Client: The target is the co-chaperone DjlA N-terminal domain-containing protein from Lachnospiraceae.

Target sequence: MLKDDYIMRMINEMIHAVLVLLLGKDSENGEKLELPEVTEDNTFQKLIAMAGEGQINEAENMLWDLLEDNEIKYFQMALLFYDYLNDLDDDVLEQGDFSREEIADGLARVMKLYGYEDMARTFLI

Starting nanobody, numbered sequentially along the chain: QVQLQESGGGLVQAGGSLRLSCAASGSIDNIFLMDWDRQAPGKQRELVATIRGNGYTDYADSVKGRFTISRDNAKNTVYLQMNSLKPEDTAVYYCNALASANGNPPRDYWGQGTQVTVSS

This is the structural model for those sequences.
């Protein structure tokens, strides 16, 4: 079993579980939850565009500047950002000087910031 | 990078009080949160109290009403006021910060720990 495949599944499962808790929705069967207030946000679209073009570290830094306000909207944005990175091909990540371990680490730190450290420890260790 | 220095530990009688301090220094861009954790002999490290950049605080159930976390933003220092201490509070207390430095994404930084011993 490839280590990266395991990490990718754990990241996907944890993000989905947390989004279900935050939204109070009961759609748990692997379906992507819709968050139009986040996905249609101009700042989120810029983050995704930067990451998709290989500016992954720059996009992550920009995201973390937003998390200083500690609002639930930005937590949701961070979860969707790391979900997007998790879906990128290995070649795109490598060209952006980024790794699957860094996705897991960044996600774990966002979870810690918002009070979900125990859940992050269960899924991402 | 970021260094954390705890102080204020020591020996105290049950029912007494101590105040711990943790000073953060270095090339800090932002501190997103600071925690106090503790580890008693033979036990796992546990979160005691947290304070976020926006002032939000939270506590372990075992210390609610007895411990208070606070922060001096001008000094990048967090405090843990510990009142009504019990022998069960005996542990090494560690300061942690989730902080960004030198334009890098946030990392966890830990202090070396300070011993608190509560005697009967």
């Amino acid at each position: 079993m490839l280590k990266d495949d395991y990490i990718m599944r754990m990241i996907n499962e944890m993000i989905h579980a947390v989004l279900v808790l935050l939204l109070g929705k009961d759609s748990e069967n692997g379906e992507k939850l819709e968050l139009p207030e986040v996905t249609e946000d101009n700042t989120f679209q810029k983050l995704i565009a930067m990451a998709g073009e290989g500016q992954i570290n720059e996009a992550e830094n920009m995201l973390w500047d937003l998390l200083e306000d500690n609002e639930i909207k930005y937590f949701q944005m961070a979860l969707l950002f790391y979900d997007y990175l998790n879906d990128l091909d290995d070649d795109v990540l490598e060209q952006g000087d980024f790794s699957r371990e860094e996705i897991a680490d960044g996600l774990a730190r966002v979870m810690k910031l918002y009070g979900y450290e125990d859940m992050a420890r269960t899924f991402l260790i | 990078q970021v260094q954390l220095q705890e102080s204020g530990g020591g020996l105290v009688q049950a029912g007494g009080s101590l105040r711990l301090s943790c000073a953060a220094s270095g090339s800090i861009d932002n501190i997103f949160l600071m925690d106090w954790d503790r580890q008693a002999p033979g036990k796992q490290r546990e979160l005691v109290a947290t304070i976020r950049g926006n002032g939000y605080t939270d506590y372990a159930d075992s210390v609610k009403g007895r411990f208070t976390i606070s922060r001096d933003n001008a000094k990048n220092t967090v405090y843990l006021q510990m009142n009504s201490l019990k022998p069960e509070d005996t542990a090494v207390y560690y300061c942690n910060a989730l902080a960004s430095a030198n334009g890098n994404p946030p990392r966890d930084y830990w202090g070396q720990g300070t011993q608190v011993t509560v005697s009967s």

Consultant: All the structures and binding changes here are computed predictions, not measurements.

Client: In the first step, are F32L and D108G predicted to leave the target bound more firmly than the starting template does?

Consultant: No, far less firmly, by prediction. In the template, F32 in CDR1 rests against the target's W64, E68 and L113, while D108 in CDR3 forms a salt bridge with its K112. The variant has no reliable pose. Losing the aromatic ring, the charge or both could be responsible.

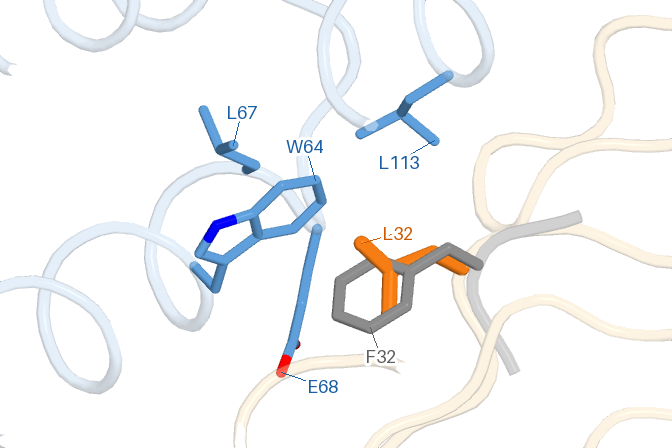
F32L near target W64, L67, E68 and L113, with the old side chain gray, the new one orange and target residues blue. Here and below, any dashes link polar atoms that lie close in one sampled model; the discussion ignores those that don't recur across predictions.

Client: Can the L33E, P106F variant out-bind the template?

Consultant: No, it is predicted to fall far short, with no dependable placement. L33 in CDR1 lies against target K112 and L113. P106 in CDR3 sits on target W64 and hydrogen-bonds through its backbone to R109. Glutamate may be costly to bury, or phenylalanine too bulky.

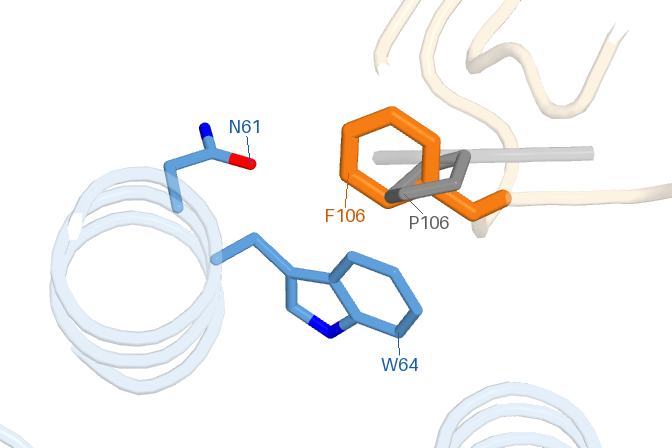
P106F with target N61 and W64.

Client: Is weaker binding predicted with N30K and P105T?

Consultant: No, better binding is predicted, and this becomes the template. In CDR1, N30's hydrogen bond to target E68 gives way to lysine's salt bridge and packing, a plausible gain from pairing opposite charges. T105 in CDR3 keeps proline's contact with target E60. Binder R107 also meets target R109, while G103 loses its backbone bond to target N61. Neither edit can take sole credit.

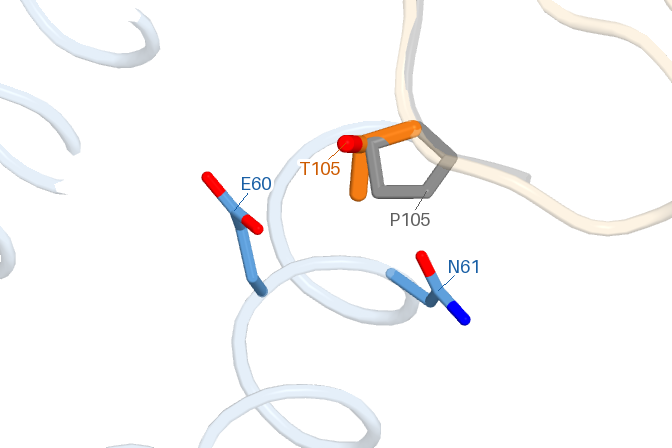
P105T with target E60 and N61.

Client: How do L33M and P106I affect recognition of the target?

Consultant: Predicted recognition suffers badly. Both side chains remain hydrophobic, yet no trustworthy pose emerges to replace L33's fit against target K112 and L113 or P106's against W64. Shape may matter at one or both sites.

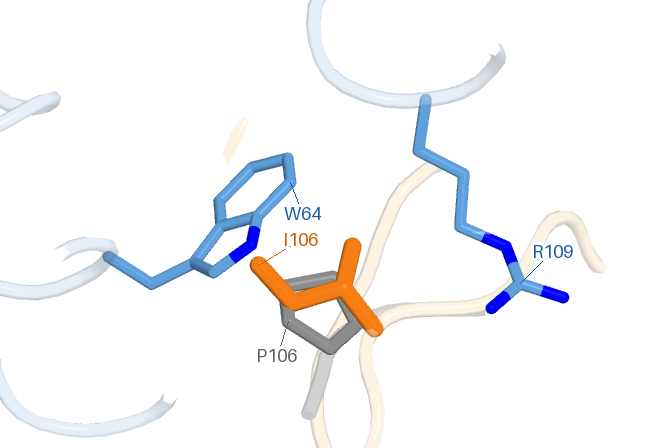
P106I laid onto the template's pose, with target W64 and R109.

Client: Can I order K30R with L98K without worrying about losing binding?

Consultant: Yes, predicted binding holds steady, and the template stays. R30 forms salt bridges with target D65 and E68, where lysine reached only E68. K98 in CDR3 lies against target W64 and R109 as leucine did, presumably using its hydrocarbon stem. The pose shifts: binder F32 gains target N61 and D65, L33 trades target K112 for R109, and R52 loses its bond to the target's L113 backbone.

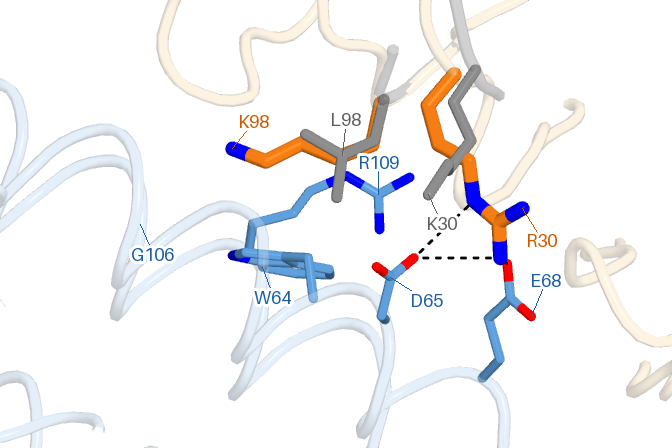
L98K and K30R, with the old binder laid onto the new pose, beside target W64, D65, E68, G106 and R109.

Client: What happens to binding when the binder carries N104D?

Consultant: It is expected to stay level. Neither residue at this CDR3 position makes lasting contact with the target, so the added charge apparently has no partner. We keep N104.

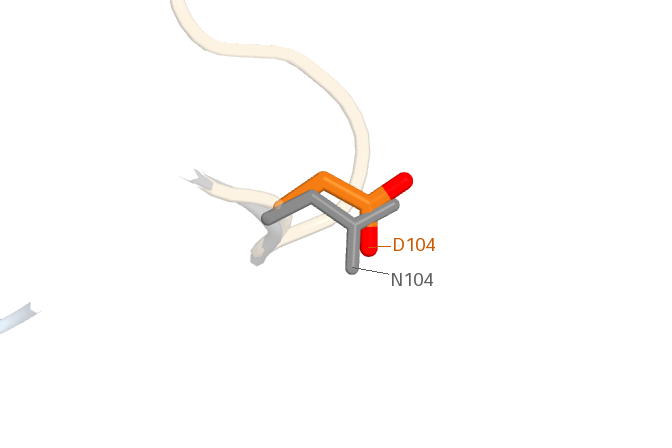
N104D, with no target residue close enough to draw.

Client: Do F32V and T105H give a firmer predicted hold than the template?

Consultant: No, the modelled hold is much weaker, and the pose is uncertain. Valine offers less surface than F32 spreads over target W64 and L113, and histidine is bulkier than T105 beside target E60. Both variants that shrink F32 fare poorly, suggesting the ring matters, though each has a second edit.

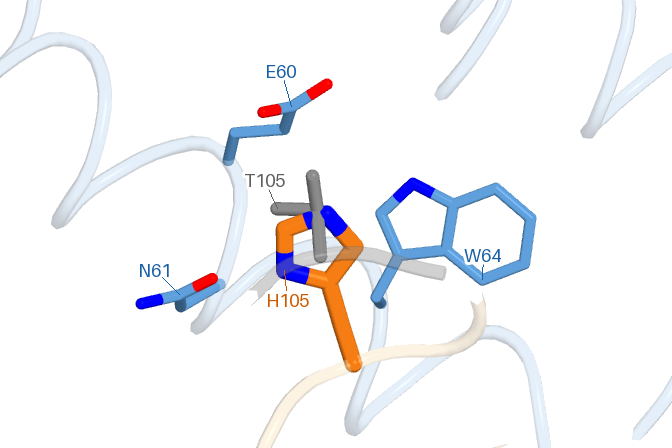
T105H with target E60, N61 and W64.

Client: Can R52K with N96Q beat the template?

Consultant: No, they tie in the prediction and are not kept. In CDR2, K52 preserves arginine's hydrogen bond to the target's L113 backbone but loses the one to N70. Q96 in CDR3 bonds to target K112 just as asparagine did. These similar side chains seem to do much the same jobs.

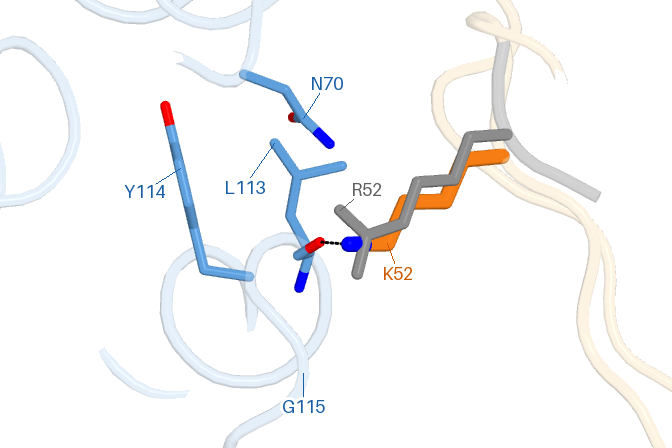
R52K with target N70, L113, Y114 and G115.

Client: Should I expect P106V and R107Y to weaken binding?

Consultant: No, comparable binding is expected, so the template stands. V106 retains proline's packing on target W64 and backbone bond to R109, so proline itself appears dispensable. Y107 only grazes target R109, which arginine lay against. Binder D108 gains a salt bridge to R109, while T105 loses touch with target E60.

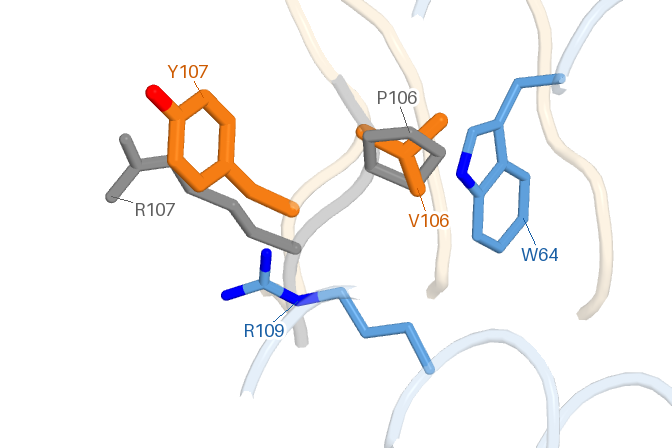
P106V and R107Y with target W64 and R109.

Client: Could you help me understand the effect of N54Y and L98D on recognition?

Consultant: It drops sharply in the prediction, leaving no convincing pose. N54 in CDR2 only brushes target N70, whereas L98 nestles against target W64 and R109. Short, charged aspartate may lack the hydrocarbon surface that leucine and lysine both supply there, although the large tyrosine could also be responsible.

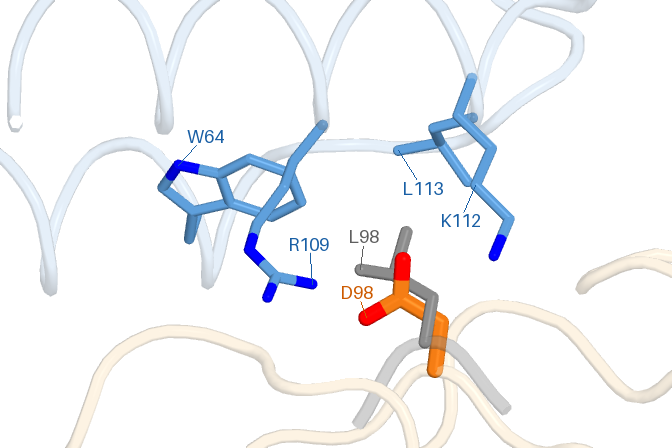
L98D with target W64, R109, K112 and L113.

Client: Is G103Y safe to order without losing binding?

Consultant: Yes, computed binding is about the same. Glycine and tyrosine alike scarcely reach target N61 from CDR3, so the ring seems to find nothing useful. Binder R107 loses its contact with target R109, and the edit is not carried forward.

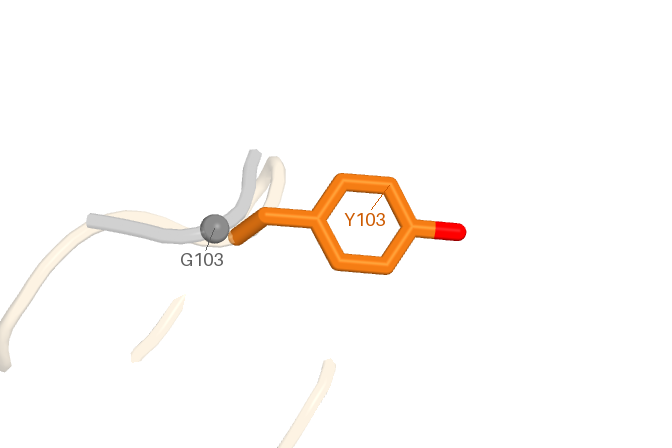
G103Y, with no target residue close enough to draw.

Client: What happens to binding with N54S?

Consultant: It is predicted to improve, giving a new template. Where asparagine merely skimmed target N70, serine settles against it and hydrogen-bonds to target D69 through both backbone and side chain. The smaller residue probably lets CDR2 approach this target loop more closely. Binder K30 also gains a bond to the target's L67 backbone, and T105 meets target N61, while R107 leaves target R109.

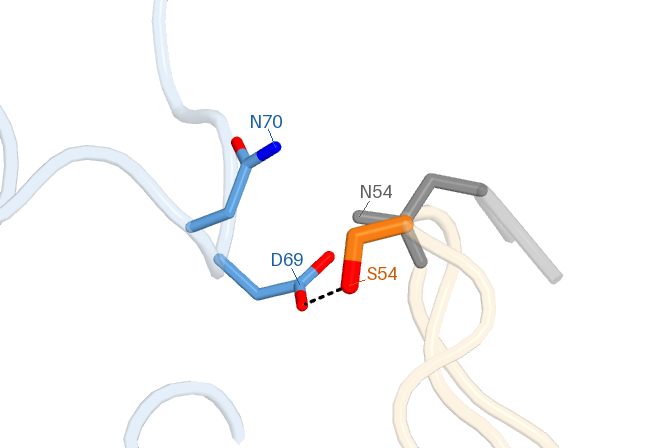
N54S with target D69 and N70.

Client: Is R52S expected to leave the target bound more firmly than this template does?

Consultant: No, less firmly, according to the prediction, so R52 stays. Arginine lies against target D69 and reaches the L113 backbone. Serine still touches D69 and adds a hydrogen bond to it, but the L113 link goes, as does binder G53's backbone bond to D69. Since lysine kept the L113 link, length or positive charge probably helps here.

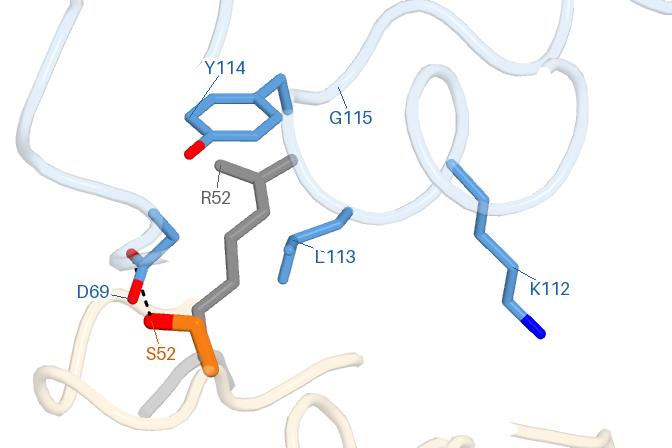
R52S with target D69, K112, L113, Y114 and G115.

Client: Can the G53N, G103A variant out-bind the template?

Consultant: No, it is a predicted tie, and neither edit is kept. G53's backbone bond to target D69 disappears, with asparagine barely reaching E68 and D69. A103 forms a backbone bond to target N61, which glycine only brushed. The loss and gain may cancel.

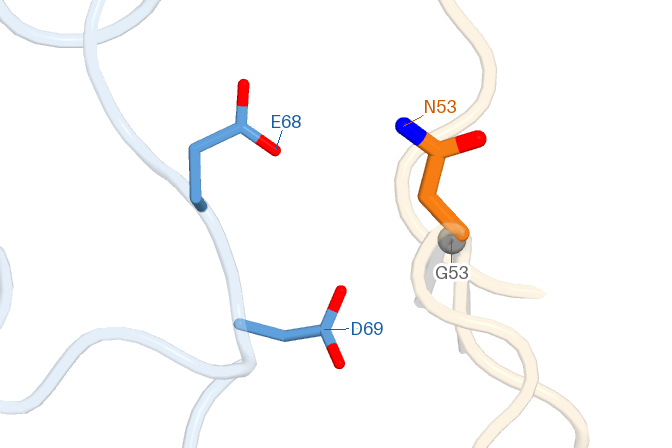
G53N with target E68 and D69.

Client: Would one anticipate poorer predicted binding from K30R with P106A?

Consultant: No, the prediction is for better binding, and both edits are kept. R30 retains lysine's bond to the target's L67 backbone and adds a salt bridge to E68, which lysine no longer makes in this template. A106 preserves proline's contacts with target W64 and R109. Binder G103 regains its backbone bond to target N61, although T105 loses packing there and R107 sits near the like-charged target R109. Arginine's reach may help, but K30R only tied when paired with L98K, so the credit remains unassigned.

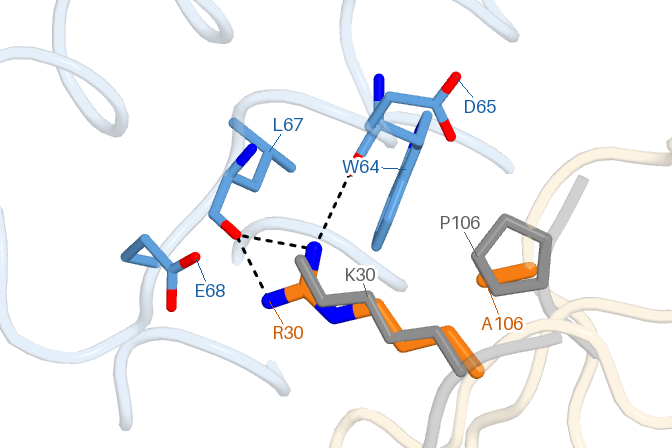
K30R and P106A with target W64, D65, L67 and E68.

Client: Which design is best overall?

Consultant: That one, carrying N30R, N54S, P105T and P106A. Its interface is confidently modelled, and it is predicted to bind far better than the starting nanobody.

Final sequence: QVQLQESGGGLVQAGGSLRLSCAASGSIDRIFLMDWDRQAPGKQRELVATIRGSGYTDYADSVKGRFTISRDNAKNTVYLQMNSLKPEDTAVYYCNALASANGNTARDYWGQGTQVTVSS

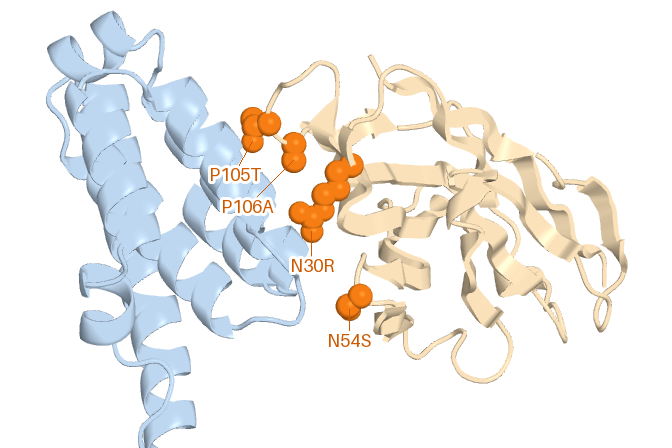
The whole final complex, with the target pale blue, the binder pale orange and side chains that differ from the start as orange spheres.

Client: What does this target want from a binder?

Consultant: The predictions favor hydrophobic cover for the target's helical W64 and L113, supplied by binder F32, L33, L98 and a compact residue at 106. Binder D35, N96 and D108 surround target K112 with salt bridges and a hydrogen bond, while T105 meets target E60, N61 and W64. Along the target's acidic loop, they favor a long positive side chain at binder 30 for E68, another at 52, and a small serine at 54 for D69.

The edits tried at binder 103 and 104 offer no clear gain. Avoid shortening R52 to serine. Be wary of shrinking F32, replacing L33, removing D108's charge, putting aspartate at 98, or adding bulk at 54, 105 or 106, remembering that these warnings all come from paired edits.